Student: The target is a bacterial protein-tyrosine-phosphatase: MIKILFICHGNICRSPMAEFVFRQIAERAGLADQFDVASAATTDEEIWNGYGNPVYPPVERLLRAHGMDPSEKRAALLTAGDYDVYDYFIGMDNENLRDMKRIFHGDPLHKCSLLMDYTTNPRPVADPWYTRDFQRTWNDVQEGCRGLLDVLKSRKDGD

The starting nanobody, numbered sequentially along its chain, is: DVQLVESGGGLVQPGGSLRLSCAASGFTLSDYQMGWFRQAPGKEREFIGAIWWSSDSTFYAVSVKGRFTISRDNSKNTLYLQMNSLRPEDTAVYYCAAKEPLRSSSGREKDYWGQGTLVTVSS

Here is the predicted structure of the unmutated complex.
Amino acid sequence: MIKILFICHGNICRSPMAEFVFRQIAERAGLADQFDVASAATTDEEIWNGYGNPVYPPVERLLRAHGMDPSEKRAALLTAGDYDVYDYFIGMDNENLRDMKRIFHGDPLHKCSLLMDYTTNPRPVADPWYTRDFQRTWNDVQEGCRGLLDVLKSRKDGD
Amino acid sequence: DVQLVESGGGLVQPGGSLRLSCAASGFTLSDYQMGWFRQAPGKEREFIGAIWWSSDSTFYAVSVKGRFTISRDNSKNTLYLQMNSLRPEDTAVYYCAAKEPLRSSSGREKDYWGQGTLVTVSS
């Protein structure tokens, strides 16, 4: 069982999208039993008095249009203790990567990386909160999650 | 200055209905995530539900889902809580709250709260 935690700033847009997309891609590849997938935020901006916000409505609509139901997902805060629980921490941009390493007080086991680094065109996944282009974020997340699955399959099979 | 003033609390019998209002001043209500909380005597404050700042999308705690409805009137800068099928355990002080939008540069003490309005559900 490979444990993957997708990370973004607020855990309402990019990282929940990646969580559900990767889970679906792994399921369609017959690999659902090999992965335990979740997502979390580097800040508590979307966690209100201990209660996490649901997935942002435009993201929810995209997920539902593709057969996924995020209705029970709530924003959750990344903690230092998560470092010992998960095998991979996958950020969306360099801000996420910097913040993860700050929260963990380093990355001695080299568990942190960026989603699009698993593709042939490394780049950040833009925050659709600011760009308002949820479809572009969707396309990037699809590409990144396929690349991530391909890399993790290769490591299992021949690394 | 941000102010939130709740009204509409009172005594109501079990099975009854009550509508709370929260008048907001000092900001545009649709720019904030708005929500309702309650606190019964001797209990911690409980989240009831919220509405997104840019849409009519709402979400609720399990304890009230299907019985309570949050809405807003942007022309009156007012948030509402419609409470139906009230039960004695709904007795509490009800608070309107506003959470600052994402990516604020200020400190974490940016949530705004009203002073509360008492709802008593009793025969």
């Amino acid at each position: 069982m490979i444990k993957i935690l997708f990370i973004c700033h607020g855990n309402i847009c990019r990282s929940p999208m990646a969580e559900f997309v990767f889970r679906q891609i792994a399921e369609r590849a017959g690999l659902a039993d090999q992965f335990d997938v979740a997502s979390a935020a580097t800040t508590d901006e979307e966690i209100w008095n201990g209660y996490g916000n649901p997935v942002y409505p435009p993201v929810e609509r995209l997920l539902r249009a593709h057969g996924m139901d995020p209705s029970e997902k709530r924003a959750a805060l990344l903690t230092a203790g998560d470092y010992d629980v998960y095998d991979y921490f996958i950020g969306m941009d360099n801000e996420n990567l910097r913040d993860m390493k700050r929260i963990f007080h380093g990355d001695p086991l080299h568990k942190c990386s960026l989603l699009m680094d698993y593709t042939t065109n490394p780049r950040p996944v833009a925050d659709p909160w600011y760009t308002r282009d949820f479809q572009r974020t969707w396309n990037d997340v699809q590409e990144g999650c396929r690349g991530l699955l391909d890399v993790l399959k290769s490591r299992k099979d021949g690394d | 200055d941000v102010q939130l003033v709740e009204s509409g609390g009172g005594l109501v019998q079990p099975g009854g209905s009550l509508r709370l209002s929260c008048a907001a001043s000092g900001f545009t209500l649709s720019d904030y995530q708005m929500g309702w909380f309650r606190q019964a005597p001797g209990k911690e404050r409980e989240f009831i539900g919220a509405i997104w700042w840019s849409s009519d999308s709402t979400f609720y705690a399990v304890s009230v889902k299907g019985r309570f409805t949050i809405s807003r009137d942007n022309s009156k800068n007012t948030l509402y809580l419609q409470m139906n099928s009230l039960r004695p355990e709904d007795t509490a002080v009800y608070y309107c709250a506003a959470k600052e939008p994402l990516r604020s540069s200020s400190g974490r003490e940016k949530d705004y709260w009203g002073q509360g309005t008492l709802v008593t559900v009793s025969s």

Every structure and verdict here comes from computed predictions of the interface, not from measurement.

What does p.Gly35Ile, in the binder's CDR1, do?

Tutor: It is expected to hurt, so the start remains our reference, the best design so far. Neither version has a reliable placement on the target, so contacts cannot say why.

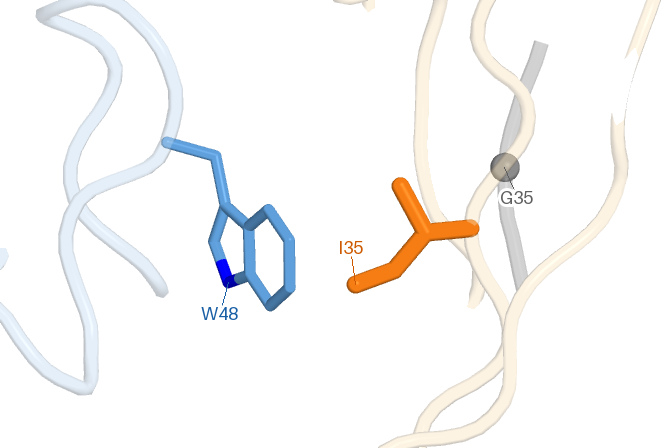
The p.Gly35Ile site with target Trp48, showing the old residue in gray, the new in orange and the target in blue. In every panel, a dashed line is a polar contact in that particular model; the discussion ignores those that don't recur across predictions.

Student: And p.Trp52Lys, in CDR2?

Tutor: This too should hurt, and Trp52 stays. A broad aromatic ring gives way to a flexible, charged chain, but the binding geometry is uncertain with either.

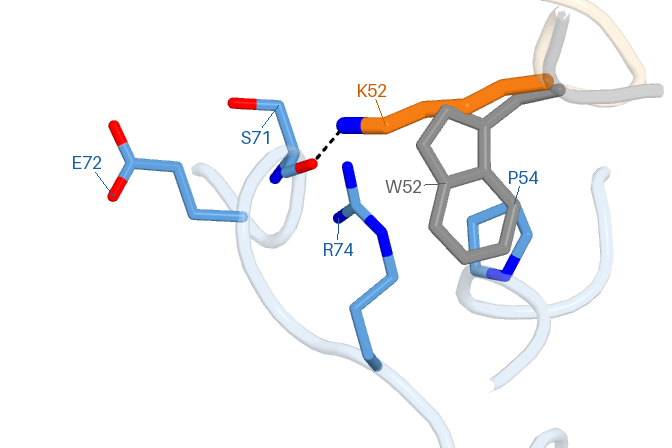
The p.Trp52Lys site with target Pro54, Ser71, Glu72 and Arg74, the old binder laid onto the new pose.

Student: What about p.Asp111Thr, in CDR3?

Tutor: It is expected to make little difference and is not kept. The reference has no dependable pose for comparison, and Thr111 finds no consistent partner on the target.

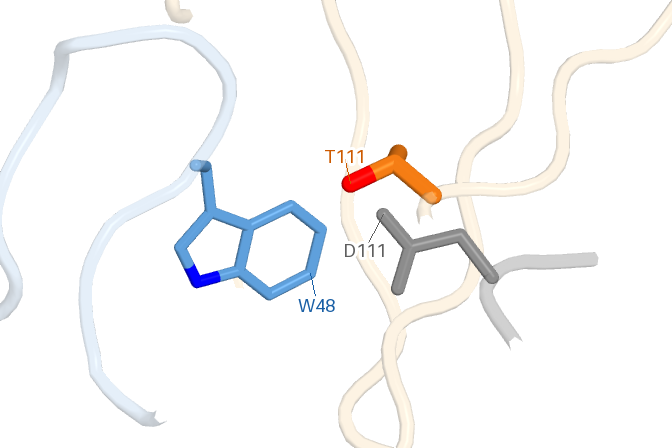
The p.Asp111Thr site with target Trp48.

Student: The next step pairs p.Ser54Arg in CDR2 with p.Ser106Glu in CDR3. How does it fare?

Tutor: The pair is expected to help greatly, and this design becomes the reference. With the serines, the binder could not be placed reliably. Now Arg54 grazes target Arg132, and Glu106 brushes target Arg102. Such faint contacts hardly explain so large a gain, and neither substitution can take the credit alone.

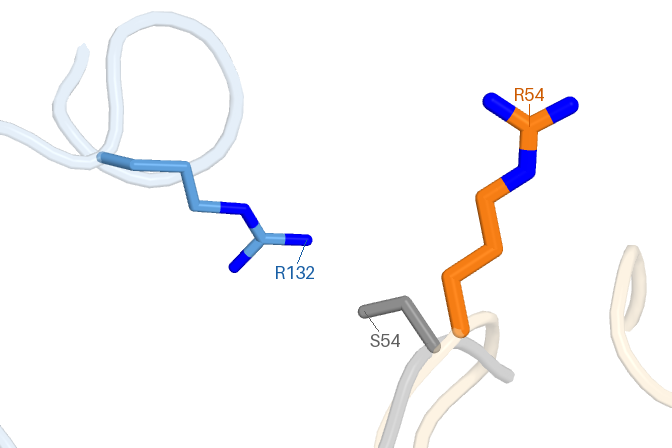
The p.Ser54Arg site with target Arg132, the old binder laid onto the new pose.

Student: What follows from p.Trp53Phe, in CDR2?

Tutor: The prediction is that it hurts, so the reference stands. Trp53 rests against Trp129 and Tyr130 in a target helix, while the smaller phenylalanine reaches only Trp129. Binder Trp52 also loses its hydrogen bond to target Glu46 and its contact with Trp129, and binder Ser55 loses its hydrogen bond to target Tyr56. The loop seems to give up contacts with nothing in return.

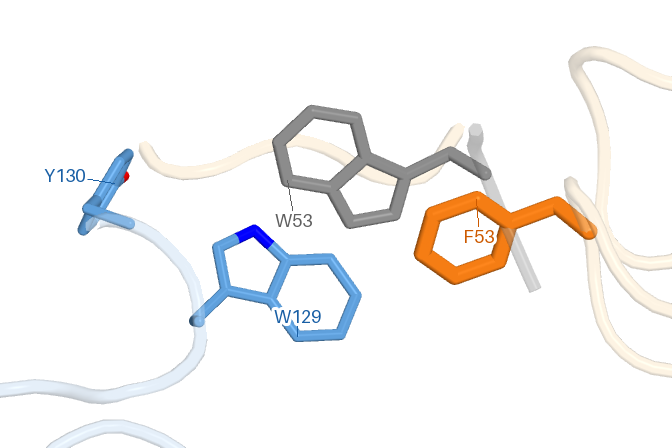
The p.Trp53Phe site with target Trp129 and Tyr130.

Student: And p.Phe59Tyr, further along CDR2?

Tutor: It is expected to hurt and is dropped. Both rings lie against target loop residues Asn53 and Pro54, and tyrosine adds a hydrogen bond to Asn53. However, the bonds from binder Trp52 and Ser55 disappear, and binder Ser57 leaves target Pro57. Accommodating the hydroxyl may shift the rest of CDR2.

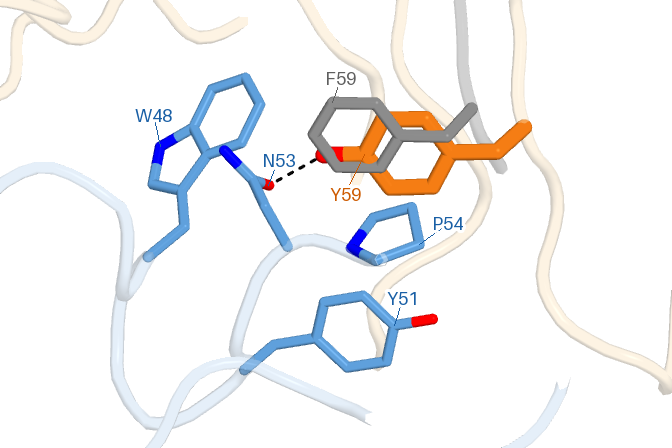
The p.Phe59Tyr site with target Trp48, Tyr51, Asn53 and Pro54.

Student: How about p.Leu102Tyr, in CDR3?

Tutor: Leucine stays, since the change should hurt. Leu102 makes a backbone hydrogen bond with target Glu45, whereas tyrosine lacks it and only skims target Trp129 and Tyr130. Perhaps the larger ring cannot sit where that bond requires.

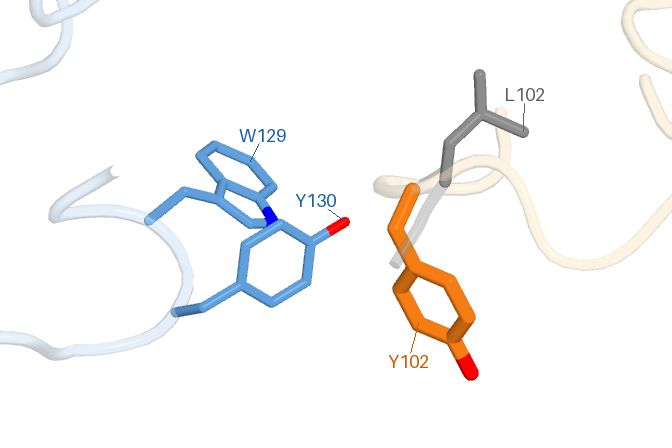
The p.Leu102Tyr site with target Trp129 and Tyr130, the old binder laid onto the new pose.

Student: What does p.Glu106Gln do?

Tutor: It is predicted to hurt, so we keep Glu106. Glutamate lightly touches target Arg102, but neutral glutamine holds no lasting contact, which suggests that the charge attraction matters. Elsewhere, binder Trp52 and Ser55 lose their hydrogen bonds, Trp52 leaves target Trp129, and binder Arg54 comes close to the likewise positive target Arg132.

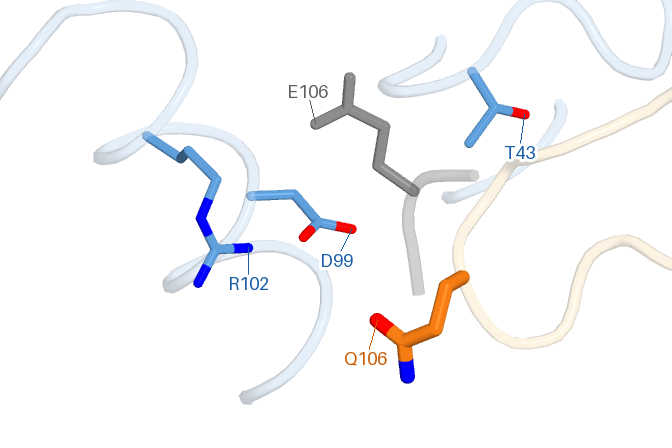
The p.Glu106Gln site with target Thr43, Asp99 and Arg102.

Student: And p.Trp52Ile together with p.Glu109Lys, in CDR3?

Tutor: This step is expected to hurt badly, and neither is kept. In the reference, Trp52 nestles among target Ile12, Pro54, Tyr56, Pro57 and Trp129 and hydrogen-bonds to Glu46, while binder Glu109 sits near the like charge of target Asp44. Afterwards the binder has no trustworthy placement. Losing the large ring is a plausible cause, but the two effects cannot be separated.

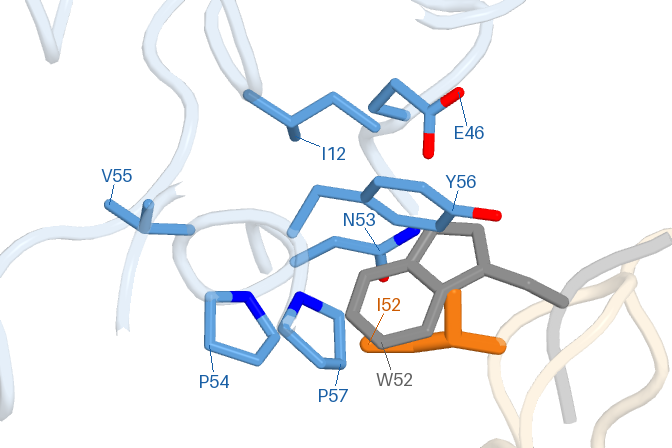
The p.Trp52Ile site with target Ile12, Glu46, Asn53, Pro54, Val55, Tyr56 and Pro57.

Student: What about p.Ser57Gly, in CDR2?

Tutor: That should hurt, leaving the reference unchanged. Serine leans on target Pro57, and glycine, with no side chain, loses that contact. The Trp52 and Ser55 hydrogen bonds go too, as does the contact between Trp52 and target Trp129, possibly because glycine loosens the loop.

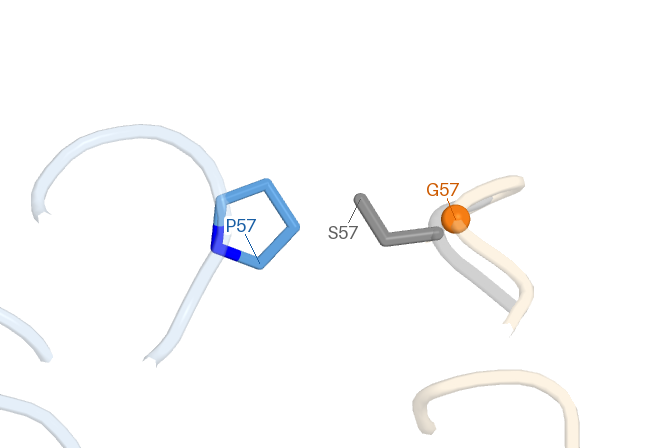
The p.Ser57Gly site with target Pro57.

Student: How does p.Glu109Ser fare?

Tutor: It is expected to help and joins the reference. Glutamate puts a negative charge beside target Asp44, whereas small, neutral serine makes a backbone hydrogen bond with that loop residue. Binder Gln33 also gains a hydrogen bond to target Trp48. Removing the repulsion probably lets CDR3 settle against this acidic stretch.

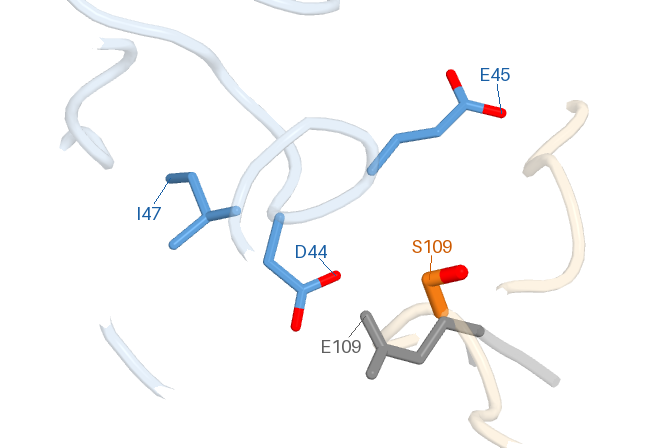
The p.Glu109Ser site with target Asp44, Glu45 and Ile47.

Student: And next door, p.Arg108His?

Tutor: No real change is expected, so Arg108 stays. Its salt bridge with target Asp44 becomes a hydrogen bond from histidine, which apparently serves about as well.

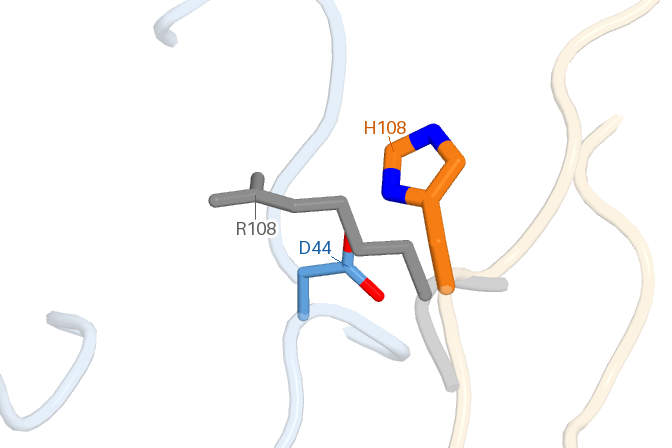
The p.Arg108His site with target Asp44.

Student: What happens with p.Phe59Leu plus p.Ser109Met?

Tutor: Together they are predicted to hurt a great deal, and both are discarded. Before, Phe59 lies on target Asn53 and Pro54, and binder Ser109 bonds to target Asp44. After, no pose is convincing. The lost flat ring, the added bulk at 109, or both could be responsible.

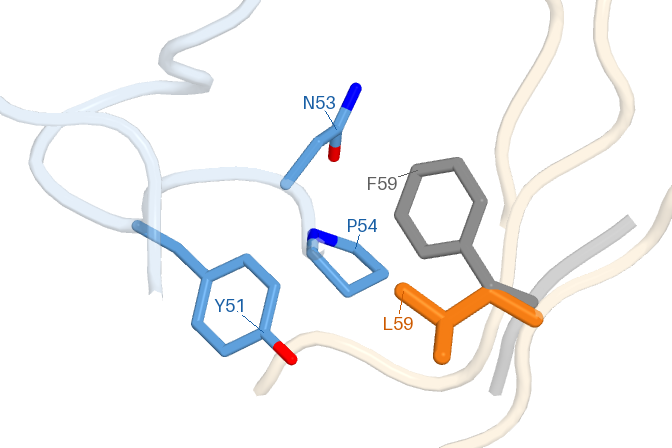
The p.Phe59Leu site with target Tyr51, Asn53 and Pro54.

Student: What about p.Trp53Arg?

Tutor: This should help, and it is carried forward. Arginine gives up tryptophan's contact with target Tyr130, but still lies against Trp129 and adds salt bridges to Glu45 and Glu46. Binder Phe37, Phe47 and Trp52 gain contacts with target Asn49, Trp48 and Asn53, respectively. In exchange, binder Gln33 loses its bond to Trp48, and Trp52 loses its Glu46 bond and Trp129 contact. Charge pairing, which phenylalanine cannot offer here, likely outweighs those losses.

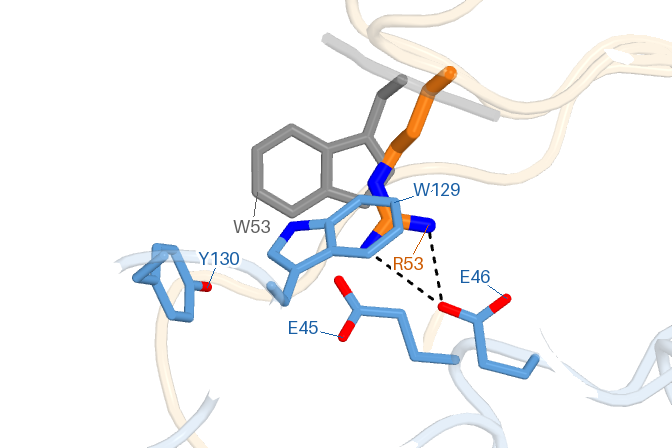
The p.Trp53Arg site with target Glu45, Glu46, Trp129 and Tyr130.

Student: What does p.Arg108His do on this reference?

Tutor: Again it is expected neither to help nor to hurt, and it is not adopted. As before, a hydrogen bond replaces the salt bridge to target Asp44.

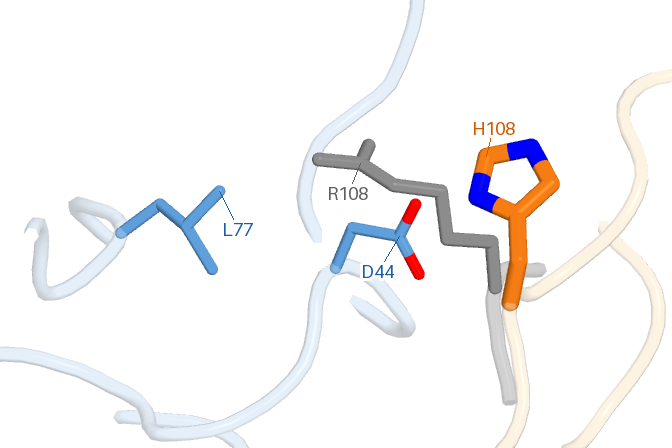
The p.Arg108His site with target Asp44 and Leu77.

Student: Which design comes out best overall?

Tutor: The one carrying p.Trp53Arg, p.Ser54Arg, p.Ser106Glu and p.Glu109Ser. It is predicted to be far better than the start, with a confidently modelled interface.

Its sequence is: DVQLVESGGGLVQPGGSLRLSCAASGFTLSDYQMGWFRQAPGKEREFIGAIWRRSDSTFYAVSVKGRFTISRDNSKNTLYLQMNSLRPEDTAVYYCAAKEPLRSSEGRSKDYWGQGTLVTVSS

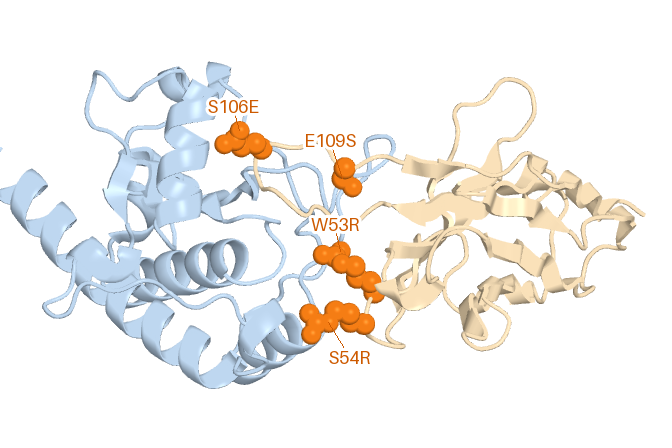
The whole final complex, with the target pale blue, the binder pale orange and the side chains that differ from the start as orange spheres.

Student: So what does this target want from a binder?

Tutor: The predictions favor positive or neutral polar partners for the target's acidic loop, Asp44 to Glu46. On the binder, that means arginine at 53, arginine or histidine at 108 and a small serine at 109, with Lys99 and Leu102 also lying along that loop.

They favor aromatic rings against the target stretch from Asn53 to Pro57, supplied by binder Trp52 and Phe59. Target Trp48 is enclosed by binder Gln33, Phe37, Phe47, Ala50, Ala97 and Lys99, though no step varies those positions. Binder Glu106 suits target Arg102 better than its neutral counterpart does. Binder Arg54 bonds to the backbone of target Trp129, but it sits near Arg132, and its own contribution is never isolated.

The predictions disfavor a negative charge beside target Asp44, replacing binder Trp52, and placing phenylalanine at binder position 53, glycine at 57 or tyrosine at 59 or 102. An added hydrogen bond is not enough reason to keep a substitution if it costs more elsewhere in the interface.